Client: My target is a DUF1499 domain-containing protein from Bacillales: MSNQSLGVQNGKLAPCPSSPNCVSTQSEDSSKKMEPLPFKGDITDTKQKLKTILESYPRTKIQNEDGNYIHSTFKTKFLRFTDDVEFYFDEEEKVIHFRSASRVGYSDLGKNRSRMEEIQKLYYK

The starting nanobody is: QLQLVESGGGLVQAGGSMRLSCAASRNDDYILEGWHRQAPGKQRELVAKIFIDYEDYADSVKGRFTISRDNTKNTVYLQMNSLKVEDTAVYYCAARDLLTGEYYWGQGTQVTVSS

The predicted pose of the binder on its target:
């Protein structure tokens, strides 16, 4: 059994598994691909806006943060399933790459994609 | 400038109900978070949080309090049922600056629950 690796290695977030419970800005699979977010000013301002959005979600916690990386978790209201949402701030391209994936189960019924679309909408606001 | 106006507080007997309202003067750069409260001699604590259609509550109020929102009025509500003396506090509406995360508070509305 493979375990999901979290974090950034050589400018890349972990690849998505084959199961339909992951989306990523860096996936080569079009069914999992999403577009990265642009920076809004410098990296400090960009990270702050994103963190404020993440912290506004109930049952959401920023687990780890480095200079160009944020890892957050989202938990379901009734079940104890956890989704990992990671952000990599690419200073060369001035974009935020992200990966949103469920830890367990096969299908997320579109939840990882729909939540990232909500976050994108708020971010562009 | 953001203004938060709370209303609906007052005196109520234990077991009673009360509904608080918080109207925000704008919403374009702010996230209207929900309600906090501060009892005498205690730290301010989160009571209920709402975001989009997600909500959560402090353990002490779950099942008794309900948060809701009317986006057309930039208003959040707190329906408080089965009130207890321990719910006595000043209730504050809270918003956060979308860019900086800084908190903005209303003036507060007193809720007093008598036995």

Where do they meet?

Consultant: The site spans target helix residues from Gln48 to Ser56, the following loop at Tyr57, Pro58 and Arg59, and a helical patch at Glu118 and Leu122. All three binder CDR loops reach it. Numbering is sequential along each chain, with no antibody scheme. Every structure and outcome here is computed, and none is measured. Each mutant is built from and compared with the parent, the best design so far, which changes only after a predicted improvement.

Client: What does Glu55→Trp do in the binder's CDR2?

Consultant: The predicted effect is neutral, so the parent stays. Either residue hydrogen-bonds to target Arg59 through its own backbone, which may be why such a different side chain is tolerated.

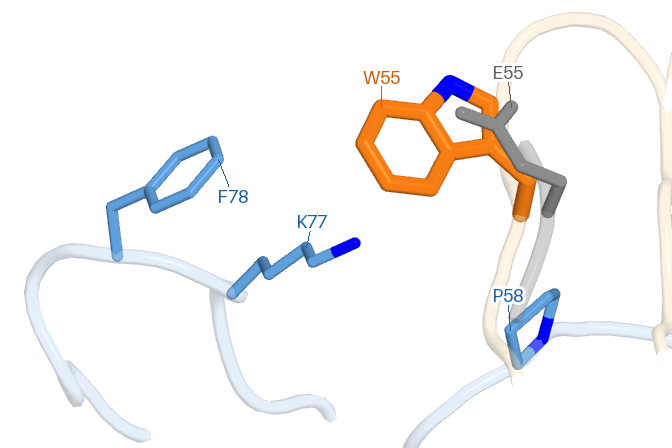
Binder Glu55→Trp, old side chain in gray and new in orange, with target Pro58, Lys77 and Phe78 in blue. Only one of the repeated predictions is pictured each time, with dashes for its possible hydrogen bonds; the text counts only contacts that most of the models share.

Client: And Phe51→Trp/Leu98→Val, in CDR2 and CDR3?

Consultant: That mutant is predicted to bind far worse. In the parent, Phe51 rests against target Ser56, Tyr57 and Leu122, and Leu98 against target Lys49 and Ile53. The mutant cannot be placed reliably. Tryptophan may crowd its spot or valine fall short, but their effects can't be separated.

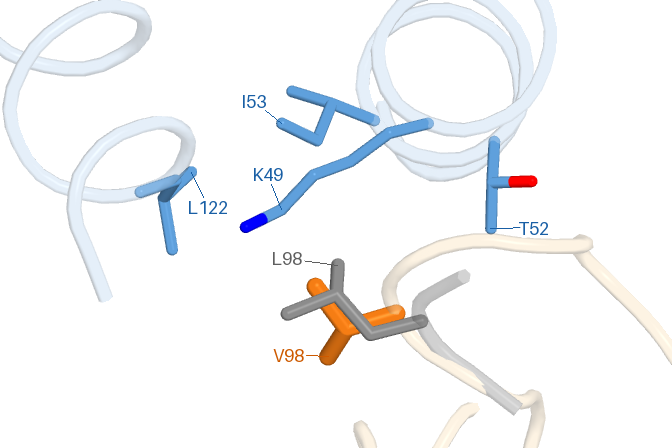
Leu98→Val, overlaid on the parent's pose, with target Lys49, Thr52, Ile53 and Leu122.

Client: What about Phe51→Ala/Thr100→Ser?

Consultant: It is much less likely to bind, by the model, and has no dependable docking arrangement. Alanine removes the ring lying against target Tyr57 and Leu122. Serine could in principle keep CDR3 Thr100's backbone hydrogen bond to target Gln48, but either mutation may contribute.

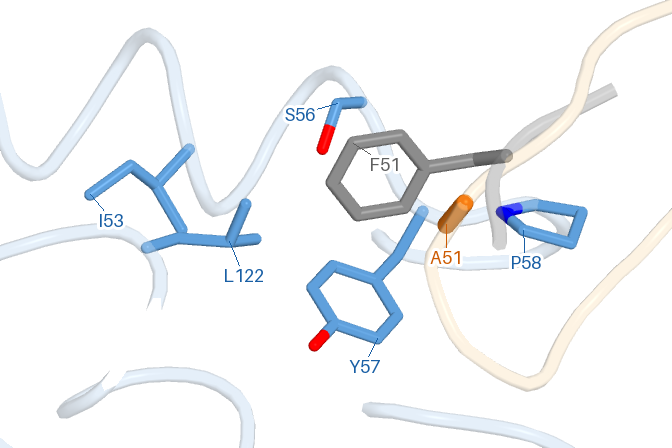
Phe51→Ala beside target Ser56, Tyr57 and Leu122.

Client: How does Leu98→Arg fare?

Consultant: It is computed to be strongly unfavorable. Leucine's packing against target Lys49 and Ile53 gives way to an uncertain complex. A long, positive side chain probably suits neither the nonpolar isoleucine nor the like-charged lysine.

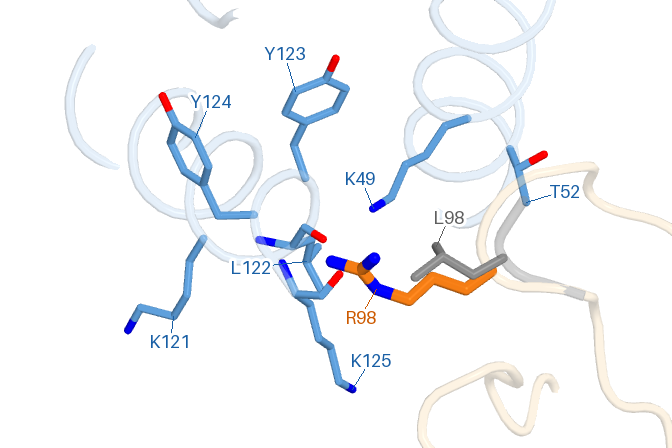
Leu98→Arg on the parent's pose, with target Lys49, Leu122 and Lys125.

Client: What happens with Ile31→Phe/Gly101→Tyr, in CDR1 and CDR3?

Consultant: The predicted effect is large and negative. The parent's Ile31 touches target Ser56, and its Gly101 backbone hydrogen-bonds to target Thr52. Two added rings may obstruct that close approach, though the mutant gives no trustworthy structure to check.

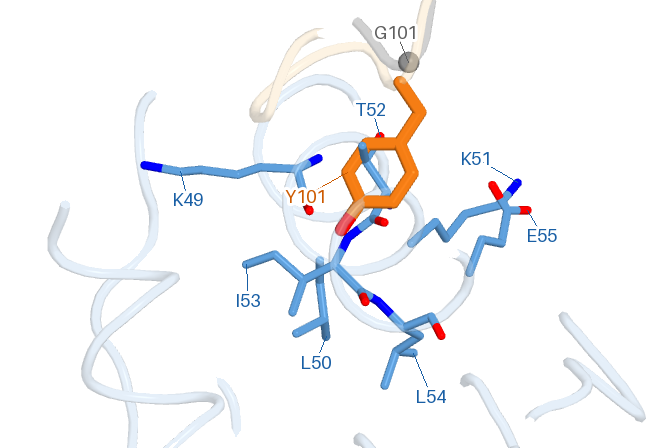
Gly101→Tyr on the parent's pose, along target Lys49 through Glu55.

Client: And Thr100→Ser/Gly101→Asn?

Consultant: This pair is also predicted to bind far worse. In the parent, these neighbors make backbone hydrogen bonds to target Gln48 and Thr52, while the mutant has no settled placement. Glycine allows backbone shapes that other residues resist, so losing it may distort the loop, but serine could share the blame.

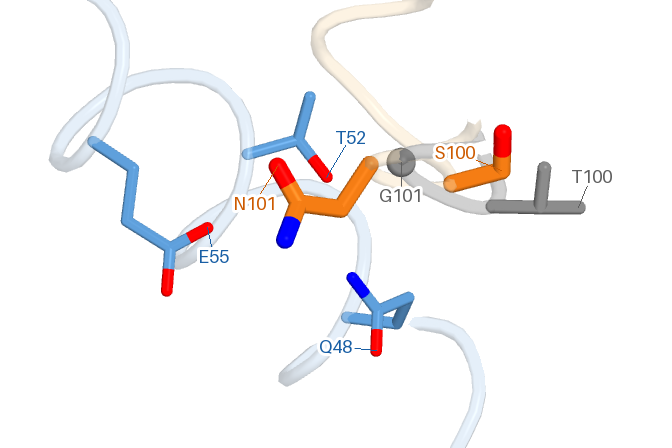
Thr100→Ser/Gly101→Asn on the parent's pose, with target Gln48, Thr52 and Glu55.

Client: What about Lys49→Asn in the binder's CDR2?

Consultant: By the model, it is far less likely to bind. The lysine lies along target Ser56 and Pro58 and hydrogen-bonds to the backbone of target Glu55. Asparagine is probably too short to do both, and no convincing complex emerges.

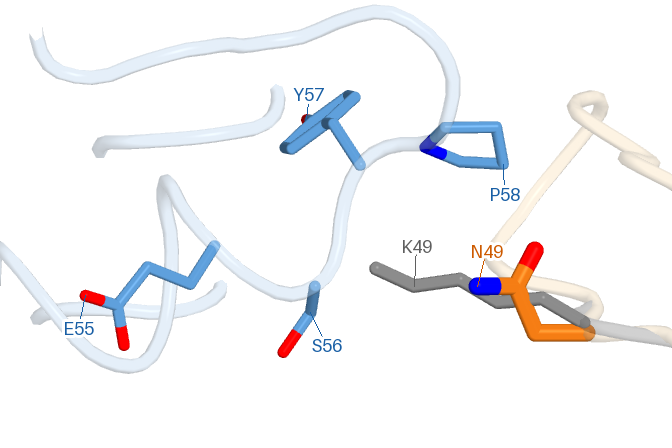
Binder Lys49→Asn on the parent's pose, with target Glu55 through Pro58.

Client: How about Phe51→Met/Thr100→Ser?

Consultant: That is computed to be very unfavorable, leaving the binder's position unresolved. Flexible methionine may replace the ring poorly against target Tyr57 and Leu122. However, Thr100→Ser, beside target Gln48, never appears alone, so its cost is unknown.

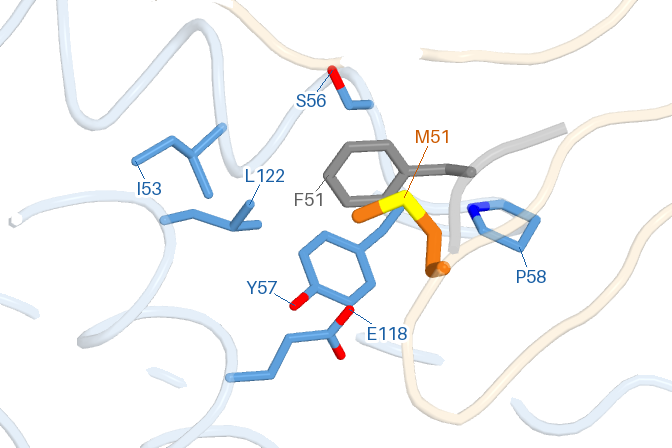
Phe51→Met with target Ser56, Tyr57, Glu118 and Leu122.

Client: And Phe51→Met/Asp56→Val?

Consultant: Again the predicted effect is strongly negative, with no reliable fit. The parent's Asp56, in CDR2, only grazes target Pro58 and Arg59. Methionine, common to this mutant and the previous one, is a reasonable suspect, but neither isolates it.

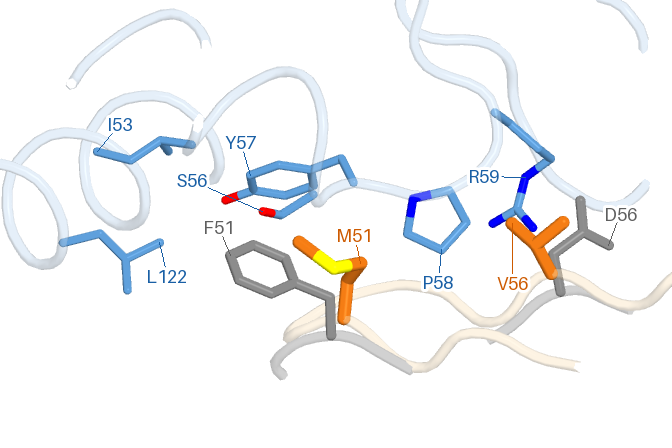
Phe51→Met/Asp56→Val on the parent's pose, with target Ser56 through Arg59 and Leu122.

Client: What does Ile52→Phe/Leu98→Ile do?

Consultant: It is predicted to bind better and becomes the parent. In CDR2, Ile52 meets only target Glu118, whereas phenylalanine also reaches Tyr57 and Leu122. Binder Ile98 keeps target Lys49 and Ile53 and adds Leu122. Fuller coverage of this nonpolar patch plausibly explains the gain, which belongs to the pair.

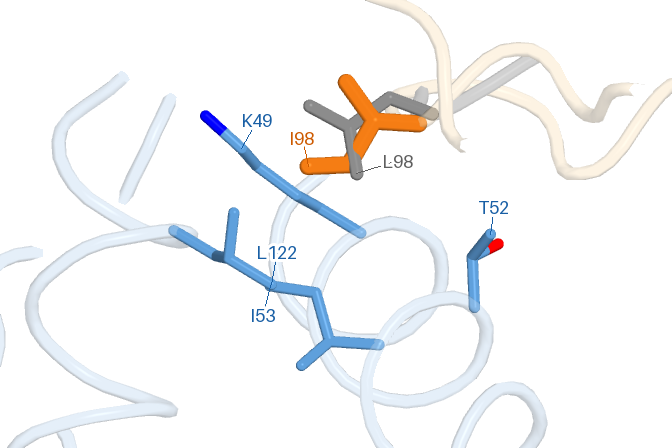
Leu98→Ile among target Lys49, Thr52, Ile53 and Leu122.

Client: What about Tyr54→Asp in CDR2?

Consultant: The mutation is computed to be favorable and is carried forward. Tyrosine lies against target Tyr57, Pro58 and Glu118, hydrogen-bonding to the glutamate in the starting design. Aspartate keeps Pro58 and forms a salt bridge with target Arg59, so charge pairing may offset the lost packing. Binder Arg96 also gains contact with target Thr52.

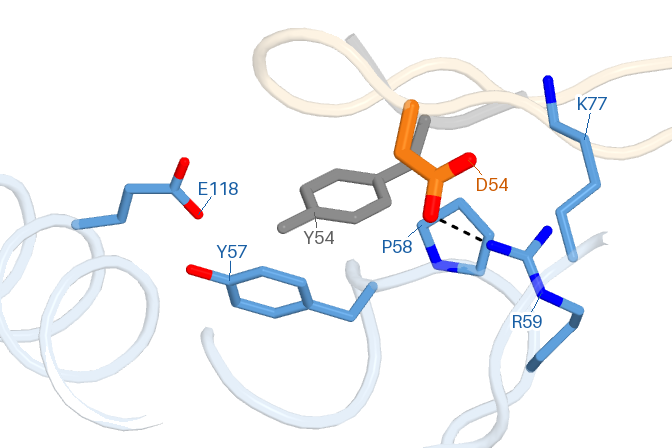
Tyr54→Asp with target Tyr57, Pro58, Arg59 and Glu118.

Client: And Phe51→Leu/Leu99→Ser?

Consultant: This mutant is more likely to bind, by the model, and is the new parent. Leu51 retains the ring's contacts with target Ser56, Tyr57 and Leu122, so aromaticity isn't required here. In CDR3, Leu99 leans on target Lys49, while serine only brushes it and Gln48. These contacts don't explain the gain or show which mutation supplies it.

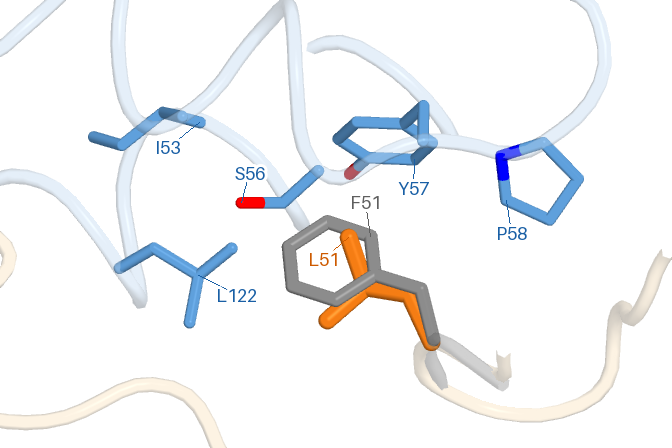
Phe51→Leu beside target Ser56, Tyr57 and Leu122.

Client: How does Asn27→Asp fare in CDR1?

Consultant: Predicted binding is about the same, so asparagine stays. Both residues hydrogen-bond to target Lys125 through their backbone, and the added negative charge brings no evident benefit.

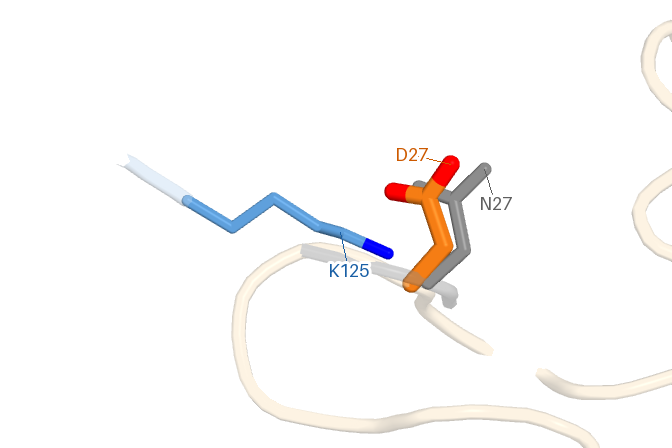
Asn27→Asp next to target Lys125.

Client: What about Arg96→Ser in CDR3?

Consultant: It is predicted to bind much worse. Arginine packs against target Thr52 and forms a salt bridge with target Glu55. Serine has neither the reach nor the charge, a likely reason the mutant finds no clear seat on the target.

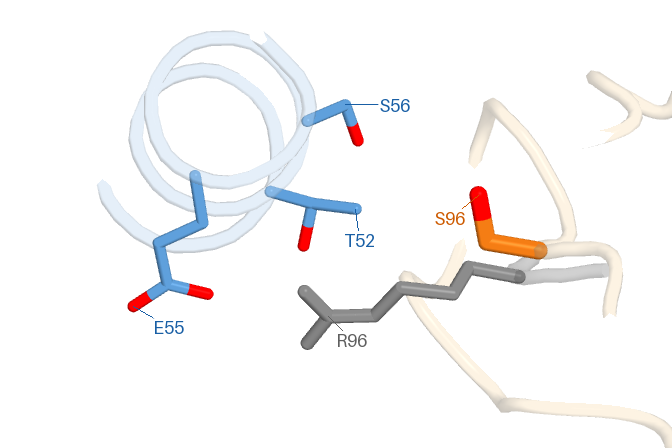
Arg96→Ser on the parent's pose, with target Thr52, Glu55 and Ser56.

Client: And binder Asn27→Trp/Lys49→Phe?

Consultant: Together they are computed to be highly unfavorable. Trp27 loses the backbone hydrogen bond to target Lys125 and hardly meets it. Phe49 keeps target Pro58 but loses Ser56 and the bond to target Glu55's backbone, for which its ring has no donor. That fits the Lys49→Asn result, though both mutations may matter.

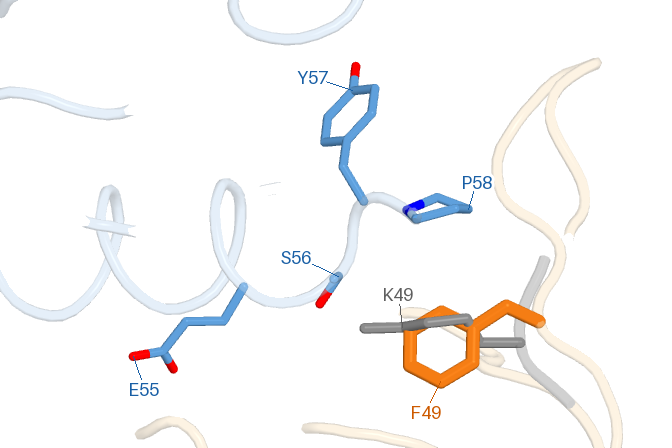
Binder Lys49→Phe with target Glu55 through Pro58.

Client: What happens with Ile98→Leu/Gly101→Ala?

Consultant: The predicted effect is negative. Ile98 contacts target Lys49, Ile53 and Lys125 in this parent, and leucine keeps only Lys125. Ala101 just skims the helix, and the backbone hydrogen bonds to target Thr52 and, from binder Thr100, to Gln48 disappear. Since leucine reaches target Lys49 and Ile53 in the starting design, alanine's methyl may be displacing the loop, but that is an inference.

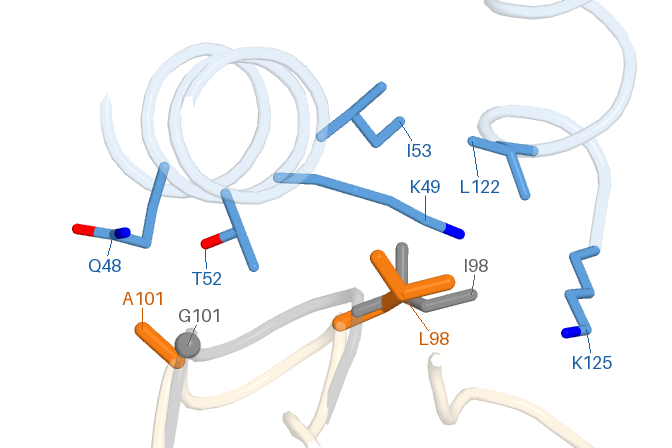
Ile98→Leu/Gly101→Ala with target Gln48, Lys49, Thr52, Ile53 and Lys125.

Client: What does Asp54→Tyr do?

Consultant: By the model, it is about as likely to bind, so aspartate remains. Tyrosine gives up the salt bridge to target Arg59, keeps Pro58, and regains Tyr57 and Glu118, including the hydrogen bond. Aspartate's earlier advantage therefore seems to depend on the surrounding sequence.

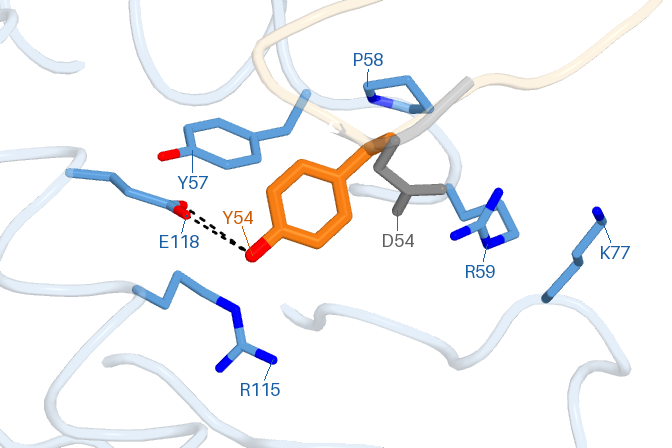
Asp54→Tyr with target Tyr57, Pro58, Arg59 and Glu118.

Client: And Ile31→Leu/Asp53→Tyr?

Consultant: The computed effect is negligible, and neither is kept. Ile31 now rests on target Ser56 and Leu122, which leucine only grazes. Binder position 53, in CDR2, makes no consistent target contact with either side chain.

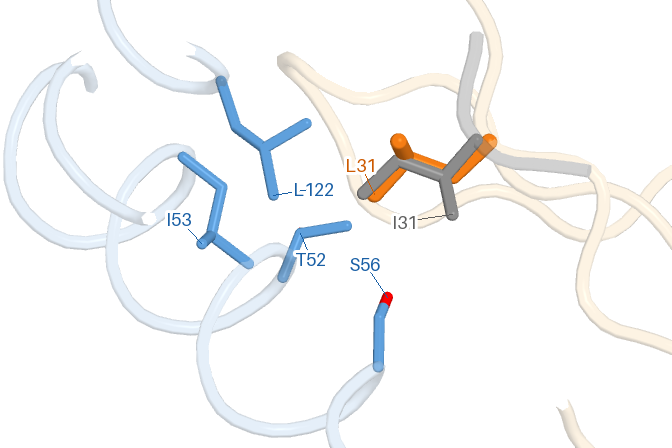
Ile31→Leu near target Thr52, Ile53, Ser56 and Leu122.

Client: Which design is best overall?

Consultant: The one carrying Phe51→Leu/Ile52→Phe/Tyr54→Asp/Leu98→Ile/Leu99→Ser. It is predicted to bind far better than the start, with a confidently modelled interface.

Its sequence is: QLQLVESGGGLVQAGGSMRLSCAASRNDDYILEGWHRQAPGKQRELVAKILFDDEDYADSVKGRFTISRDNTKNTVYLQMNSLKVEDTAVYYCAARDISTGEYYWGQGTQVTVSS

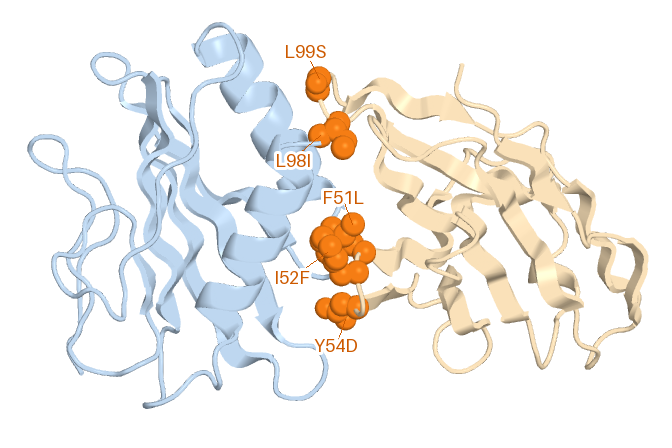
The final complex, target pale blue and binder pale orange, with side chains that differ from the start as orange spheres.

Client: So what does this target want from a binder?

Consultant: The predictions favor a nonpolar center edged by long polar side chains. Binder Leu51, Phe52 and Ile98 together cover target Ile53, Tyr57 and Leu122. Binder Lys49 reaches the backbone of target Glu55, while binder Arg96 pairs with its charge, and shortening either, to asparagine or serine respectively, is very costly in the model. They also favor keeping Thr100 and Gly101, whose backbones meet target Gln48 and Thr52.

There is more freedom at the rim. Binder position 54 takes aspartate or tyrosine, position 99 needs no large hydrophobe, and positions 27 and 55 tolerate mutations that preserve their backbone bonds.

The predictions argue against arginine at binder position 98. Replacing Gly101, or putting tryptophan, alanine or methionine at position 51, also looks risky, although that evidence comes entirely from double mutants.